# Nanobody mutations against a DUF47 family protein

The target is a DUF47 family protein from Desulfurococcaceae.

Target sequence: MSLWTWVSRRRREDLLKFYVEHVDYVGKVVEESKRVVDELVVGNAELVATHWNSVFELEKRADDVKRRILAELASEAFHPIDREEIVRLVLTTDDVAAYAKAWSRRAVLYLPERVPEGIGRILKEMASKVVEAVRYMKKAAEHLPKDPRSVLEIANSIESLEEEVDDLRHDVFREILKFCERSKVSSCLLLKEIMDSIENAADRCEDVADVLRGIALLGI

Starting nanobody, numbered sequentially along the chain: QVQLQESGGGLVQAGGSLRLSCAASGSFSEILATDWDRQAPGKQRELVATINIFGTTNYADSVKGRFTISRDNAKNTVYLQMNSLKPEDTAVYYCNALIMDNRDRVHFYWGQGTQVTVSS

Folding the sequences together gives this model.
Amino acid sequence: MSLWTWVSRRRREDLLKFYVEHVDYVGKVVEESKRVVDELVVGNAELVATHWNSVFELEKRADDVKRRILAELASEAFHPIDREEIVRLVLTTDDVAAYAKAWSRRAVLYLPERVPEGIGRILKEMASKVVEAVRYMKKAAEHLPKDPRSVLEIANSIESLEEEVDDLRHDVFREILKFCERSKVSSCLLLKEIMDSIENAADRCEDVADVLRGIALLGI
Amino acid sequence: QVQLQESGGGLVQAGGSLRLSCAASGSFSEILATDWDRQAPGKQRELVATINIFGTTNYADSVKGRFTISRDNAKNTVYLQMNSLKPEDTAVYYCNALIMDNRDRVHFYWGQGTQVTVSS
């Protein structure tokens, strides 16, 4: 085994460790953003604000880890194709946190209005499935070096969760349109933006699963 | 540092009117929402009226048609116009506001309250 093979392997292991840290922070952002939705639905404006402040701080920490990964990838130790795929993985993973932050900001702007119960129930369920999808993303990242075949199964689970979110989106969008007939434009637009941001986060989770699946297939 | 100051309370006869003011001062980016609550002696605090950044208002059933909440963004002040006052409206009125600071953090602030007394 050559010195270059050992050095290249160690650098890949370090990047994977940083990526696991990044997706862990992304998961924390999404979990806190889920709590923002929960408290919006309950009508607890003070807790919406508290969890928004936590989302804002956690997203900054996730961004710091992303920047560290991108700086490390600027080194000459990586094949250009591997570098491109890891950049795609990191940026797409970071987008999940960006959409979670986006739905949380819209929730703050909706205050102090109450969310109609039927809409709120579905929005909570959609956000819960994104939380679960990100937990699977972290698990897949942890399994990449030792069990790449399990990553294929985990990626399928993430895809199933995205499909469930899309189905729920169709249901809640119908309810939002009915609400729009009787609400201020700003009220229904904010609920629609929350719905869209949750769905977009789920879409990015599926995109991450596709990248992870591709990486795992190269390792088999 | 943000402070809320209520004013405009007092003693008034039934059927009269008062206008309460809630002025926000200090360093902040935006007032996202303002509520007026009230608490009568021996009773729970209750929501009276709300107004958000887009001008959307909500009122307790007991005050609909009599009270109007409004805001003046240039003065960072929210008003509660109280018409056709009843003895049952006697309470300490509190404003509270959800305010975004200049670093995108969101906090609640409470005023100290202003007494409204409606005599029969």

All structures here are modeled, and every statement about binding is a prediction drawn from scoring those models, not a measurement.

## CDR2 and the CDR3 strand

Round 1 puts N52V and F108Y into the starting nanobody, the first reference, and predicted binding is far weaker. Binder N52 in CDR2 grazes target L109 through E113, while binder F108 in CDR3 rests on target A45 and E46. The variant cannot be placed reliably on the target, so there are no new contacts to show which mutation is responsible.

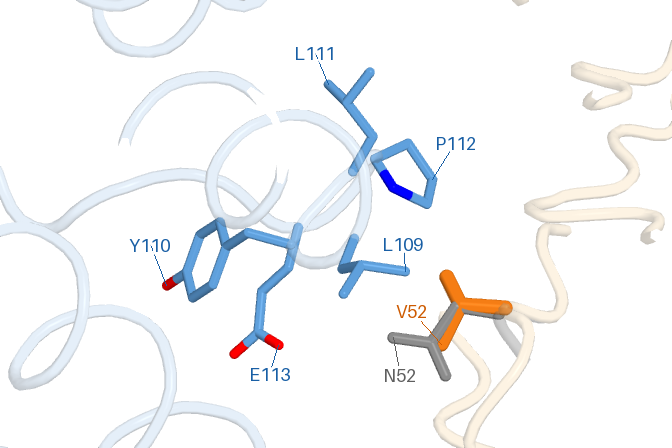
Binder N52V near target L109 through E113, with the old side chain gray, the new one orange and target residues blue. Dashes in these pictures mark polar contacts in a single prediction; the text goes by what most predictions agree on, which may be fewer bonds.

Round 2 pairs L98Y with R105S in CDR3 and scores below the reference. Binder L98 lies against target L111, whereas the tyrosine meets target A45 and E46. Binder F108 loses target A45, which suggests that the two rings compete for one patch. At binder position 105, the short serine only brushes target N53, where arginine packs.

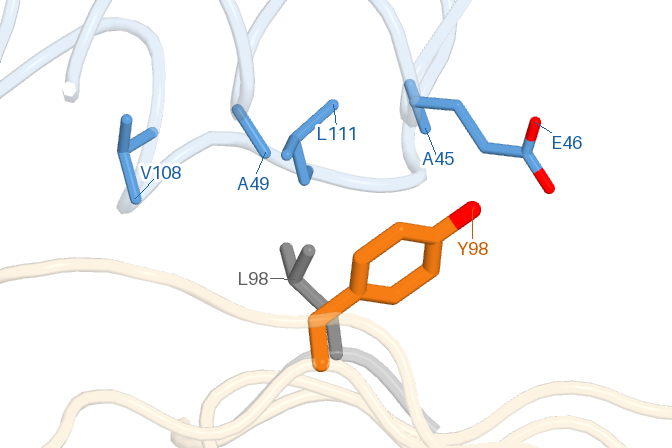
Binder L98Y with target A45, E46, A49, V108 and L111.

Round 3 combines R103F with R105S, and predicted binding is weaker. Binder residue 103 hardly reaches target F56 as either arginine or phenylalanine, so the new ring finds little to pack against. The serine again loosens contact with target N53. Its presence in two weaker variants makes it a suspect, though it is not tested alone.

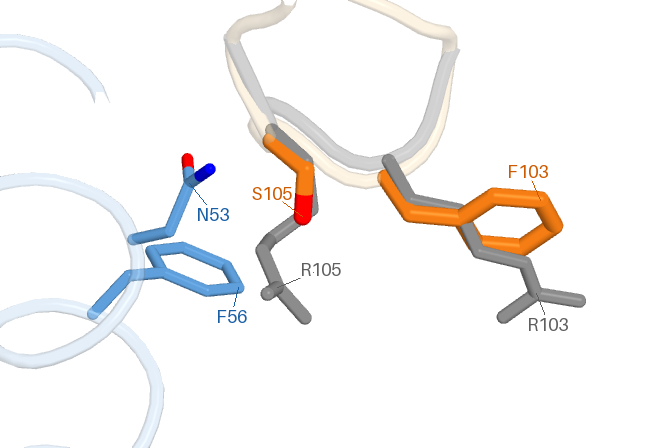
Binder R105S and R103F beside target N53 and F56.

Round 4, T57I with R105L, scores far above the reference, and both mutations are carried forward. Binder residue 57 in CDR2 has no consistent target contact before or after. Binder L105 keeps the arginine's contact with target N53 and adds target F56, while binder F108 loses target A45. A hydrophobic side chain covering an aromatic ring on the target helix is the likeliest explanation, although a contribution from T57I cannot be excluded.

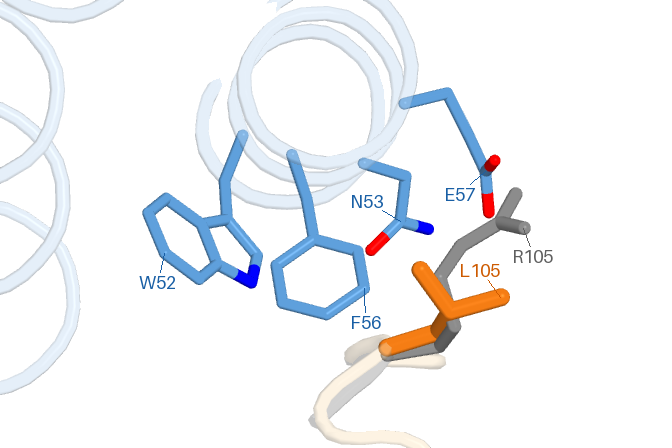
Binder R105L with target W52, N53, F56 and E57.

In round 5, R103M and L105F give weaker predicted binding than the new reference. Methionine, like arginine, only skims target F56. Binder F105 meets target N53 and F56 just as leucine does, and binder F108 regains target A45. These contacts do not explain the decline.

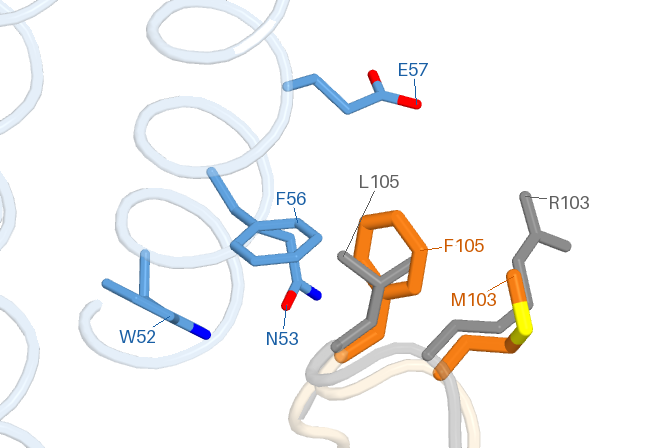
Binder L105F and R103M alongside target W52, N53, F56 and E57.

## Around target L109 and the neighboring helices

Round 6 introduces L32H in CDR1 and N52R in CDR2, and the pair scores far below the reference. Binder L32 lightly touches target V108 and L109, and binder N52 sits at the edge of target L109 through P112. The variant yields no dependable model of the complex. Both rounds that replace N52 end this way, hinting that this small polar residue matters, but each includes a second mutation.

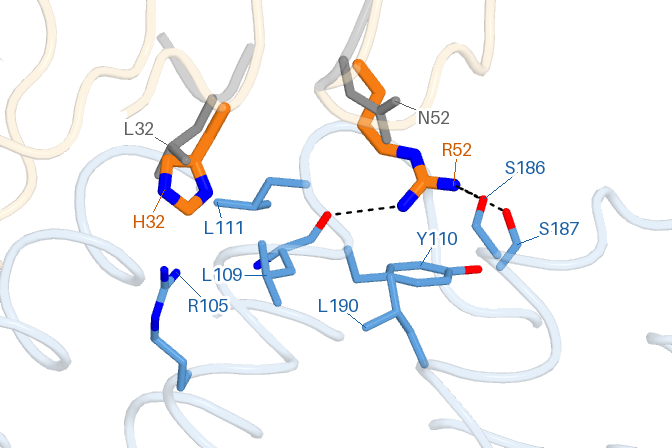
Binder N52R and L32H near target R105, L109, Y110, L111 and S186.

With L32I and V106A in round 7, predicted binding is stronger, and this design becomes the reference. Binder I32 settles against target V108 and L109, which leucine only grazes, so its branching may fit this hydrophobic patch better. Binder A106 gives up the valine's contact with target W52 but retains target A49 and the backbone hydrogen bond to target N53.

Elsewhere, binder E30 gains a salt bridge to target R105, binder D104 trades packing on target F56 for target R105, and binder F108 recovers target A45. The benefit may come from either mutation or from this wider adjustment.

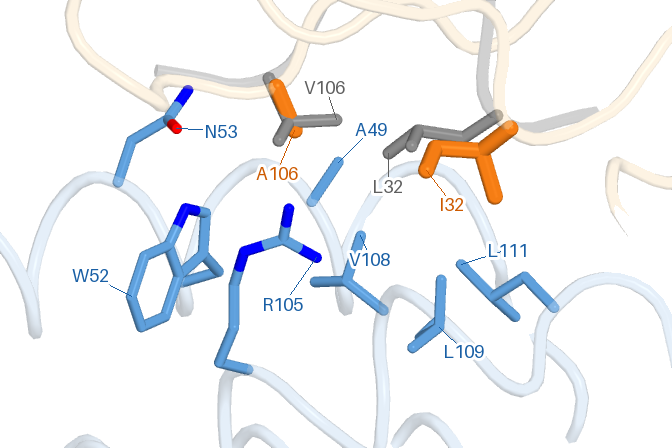
Binder V106A and L32I with target A49, W52, N53, V108 and L109.

Round 8 makes the single CDR2 mutation F54S, which scores below the reference. The phenylalanine lies across target L109, S186 and L190, whereas serine makes only glancing contact with target K184, S186 and L190. Binder T50 and T56 also lose their packing on target P112 and K184, respectively. New hydrogen bonds, from binder N52 to the target L111 backbone and from binder T56 to target E113, apparently do not make up for uncovering the two leucines.

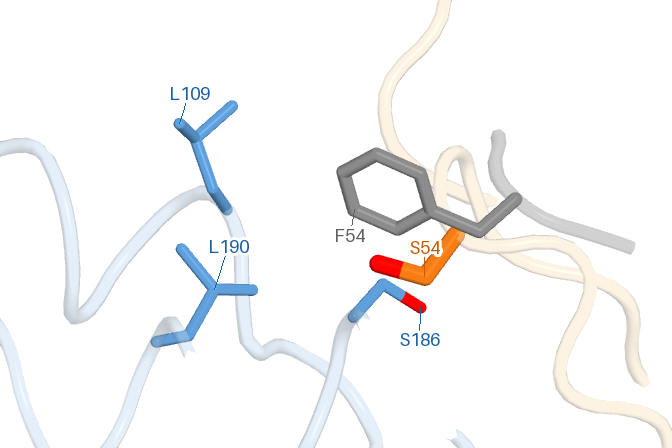
Binder F54S facing target L109, S186 and L190.

Round 9 tests F54E with R103Y, and predicted binding is far weaker. In the reference, binder F54 covers target L109 and L190, and binder R103 forms a salt bridge with target E57, close to the like charge of target K60. No trustworthy pose emerges for the variant. Placing a carboxylate against leucines is plausibly costly, and tyrosine cannot keep the salt bridge, but the effects are not separated.

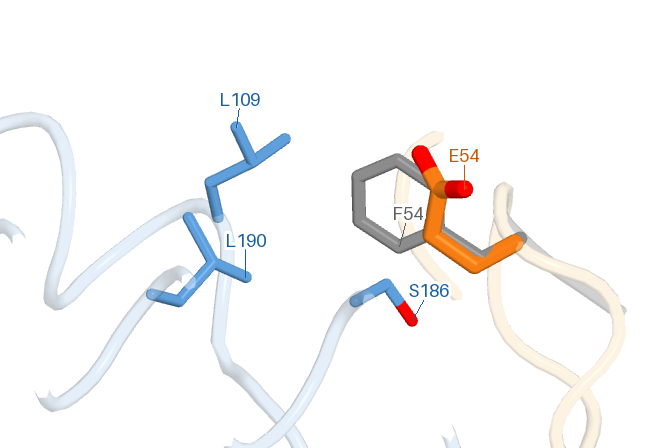
Binder F54E, with the variant laid onto the earlier design's pose, beside target L109, S186 and L190.

In round 10, E30Q in CDR1 leaves predicted binding essentially unchanged, and the reference keeps E30. The glutamate's salt bridge to target R105 gives way to faint contact between glutamine and target R105 and L109. This charge pair seems to add little, perhaps because binder D104 already pairs with the same arginine.

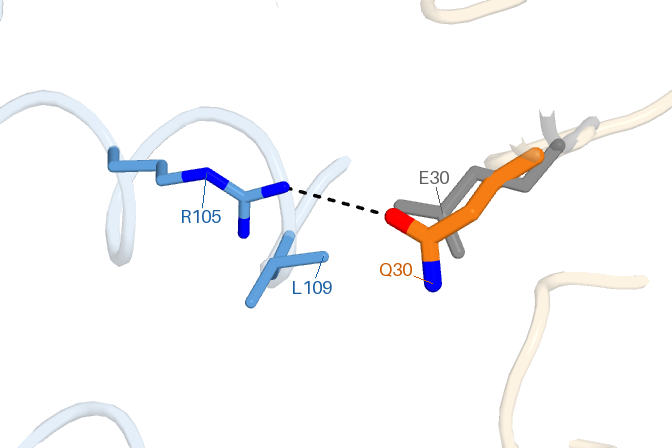
Binder E30Q next to target R105 and L109.

## CDR3 at the target helix and the edge of CDR2

L105I, the only mutation in round 11, scores below the reference. Leucine spans target N53 and F56, while isoleucine holds only F56. Binder R103 loses both its salt bridge to target E57 and its proximity to target K60, and binder T50 loses target P112. Since the two side chains are isomers, shape appears to matter here as well as hydrophobicity.

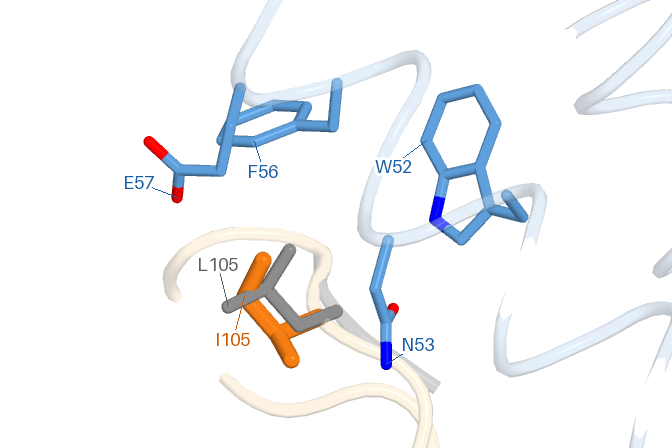
Binder L105I against target W52, N53, F56 and E57.

Round 12 brings T56W together with A106I, and predicted binding is far weaker. Binder W56 keeps the threonine's partners, target E113 and K184, and adds target Y110, S186 and S187, with a hydrogen bond to S186. Binder I106 keeps the alanine's contacts and adds target W52 and V108. Binder N52 and D104 gain contacts too.

CDR1, however, loses ground: binder E30 parts from target R105, binder I32 from target L109, and binder A33 from target P112. The added bulk may prop that loop away from the surface, so more contacts at the mutated sites need not mean a better interface.

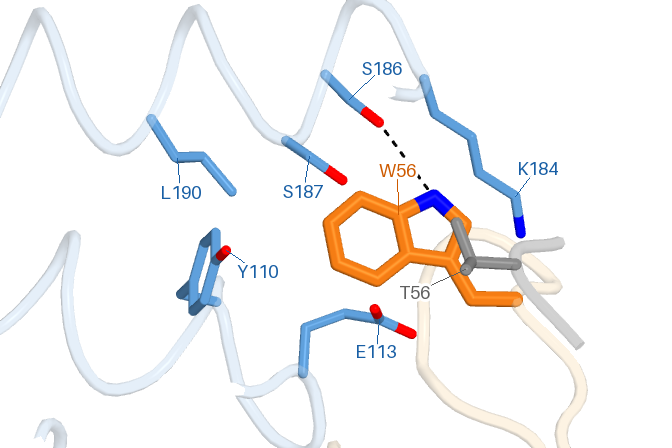
Binder T56W among target Y110, E113, K184, S186, S187 and L190.

## CDR1 and the target loop at L111 and P112

Round 13 makes A33Y alone, which scores above the reference and is carried forward. Alanine reaches only target P112, while tyrosine lies against both L111 and P112. The broad ring probably helps by covering more of this nonpolar stretch of loop.

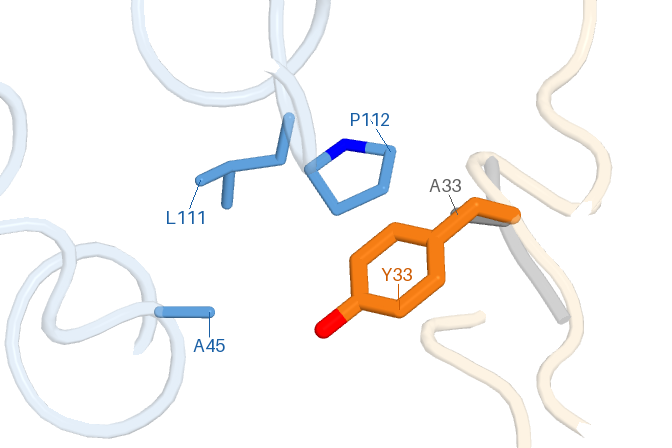
Binder A33Y with target A45, L111 and P112.

In round 14, I32P and Y33E together score far below the reference. Proline has no lasting contact where binder I32 meets target V108 and L109. Glutamate keeps target P112 but loses the tyrosine's contact with target L111. Lost hydrophobic packing, a constrained backbone and a negative charge beside nonpolar residues could all contribute.

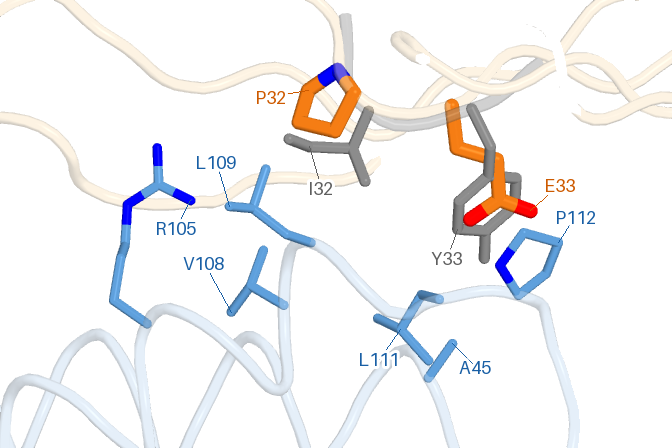
Binder Y33E and I32P near target V108, L109, L111 and P112.

Round 15 tries Y33R, which scores about level with the reference, so Y33 stays. Arginine leaves target L111 and P112 for target A45. Binder N52 gains hydrogen bonds to the backbone of target L109 and L111 and packs against target P112. Meanwhile, binder T56, M100 and F108 lose target K184, V108 and A49, respectively. The gains and losses seem to balance, suggesting that an aromatic ring is not the only option here.

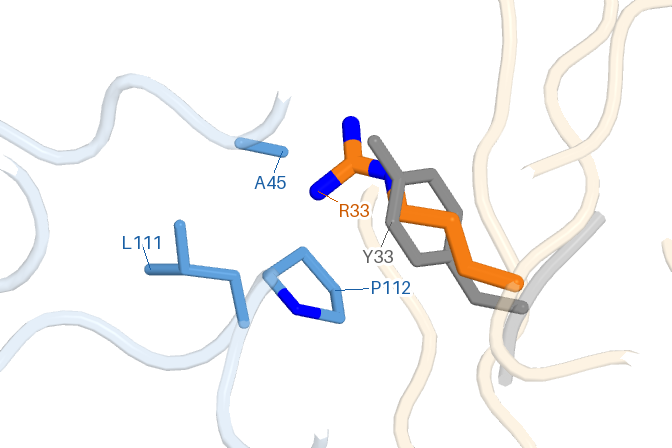
Binder Y33R with target A45, L111 and P112.

## The interface as a whole

The best design is the one from round 13. It carries L32I, A33Y, T57I, R105L and V106A, its interface is modeled with confidence, and its predicted binding is far stronger than that of the starting nanobody.

Final sequence: QVQLQESGGGLVQAGGSLRLSCAASGSFSEIIYTDWDRQAPGKQRELVATINIFGTINYADSVKGRFTISRDNAKNTVYLQMNSLKPEDTAVYYCNALIMDNRDLAHFYWGQGTQVTVSS

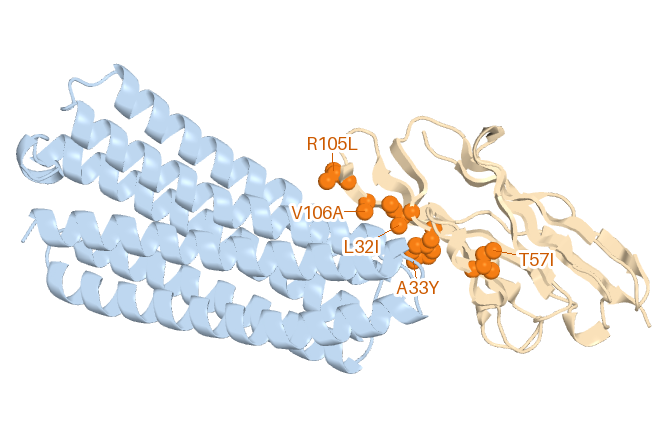
The whole final complex, with the target pale blue, the binder pale orange and side chains that differ from the start as orange spheres.

The predictions favor well-fitted nonpolar packing from all three CDRs. In CDR3, they favor leucine at binder 105, spanning target N53 and F56. On either side, binder D104 and A106 make backbone hydrogen bonds to target W52 and N53, and D104 also pairs with target R105. Binder M100 rests on target R105 and V108, and binder F108 on target A45, E46 and A49, though the value of these contacts is not isolated.

In CDR2, the predictions favor a large hydrophobic side chain such as phenylalanine at binder 54, over target L109 and L190. In CDR1, they favor tyrosine at 33 against target L111 and P112, with arginine scoring similarly through other contacts. Isoleucine at binder 32, on target V108 and L109, and a small alanine at binder 106 are favored as a pair. The charge at binder 30 appears dispensable.

The clearest binder changes to avoid are serine at 54 and isoleucine at 105, each of which weakens predicted binding alone. Paired mutations argue less directly against replacing N52, acidic residues at 33 or 54, proline at 32, serine or phenylalanine at 105, and added bulk at 56 and 106 together.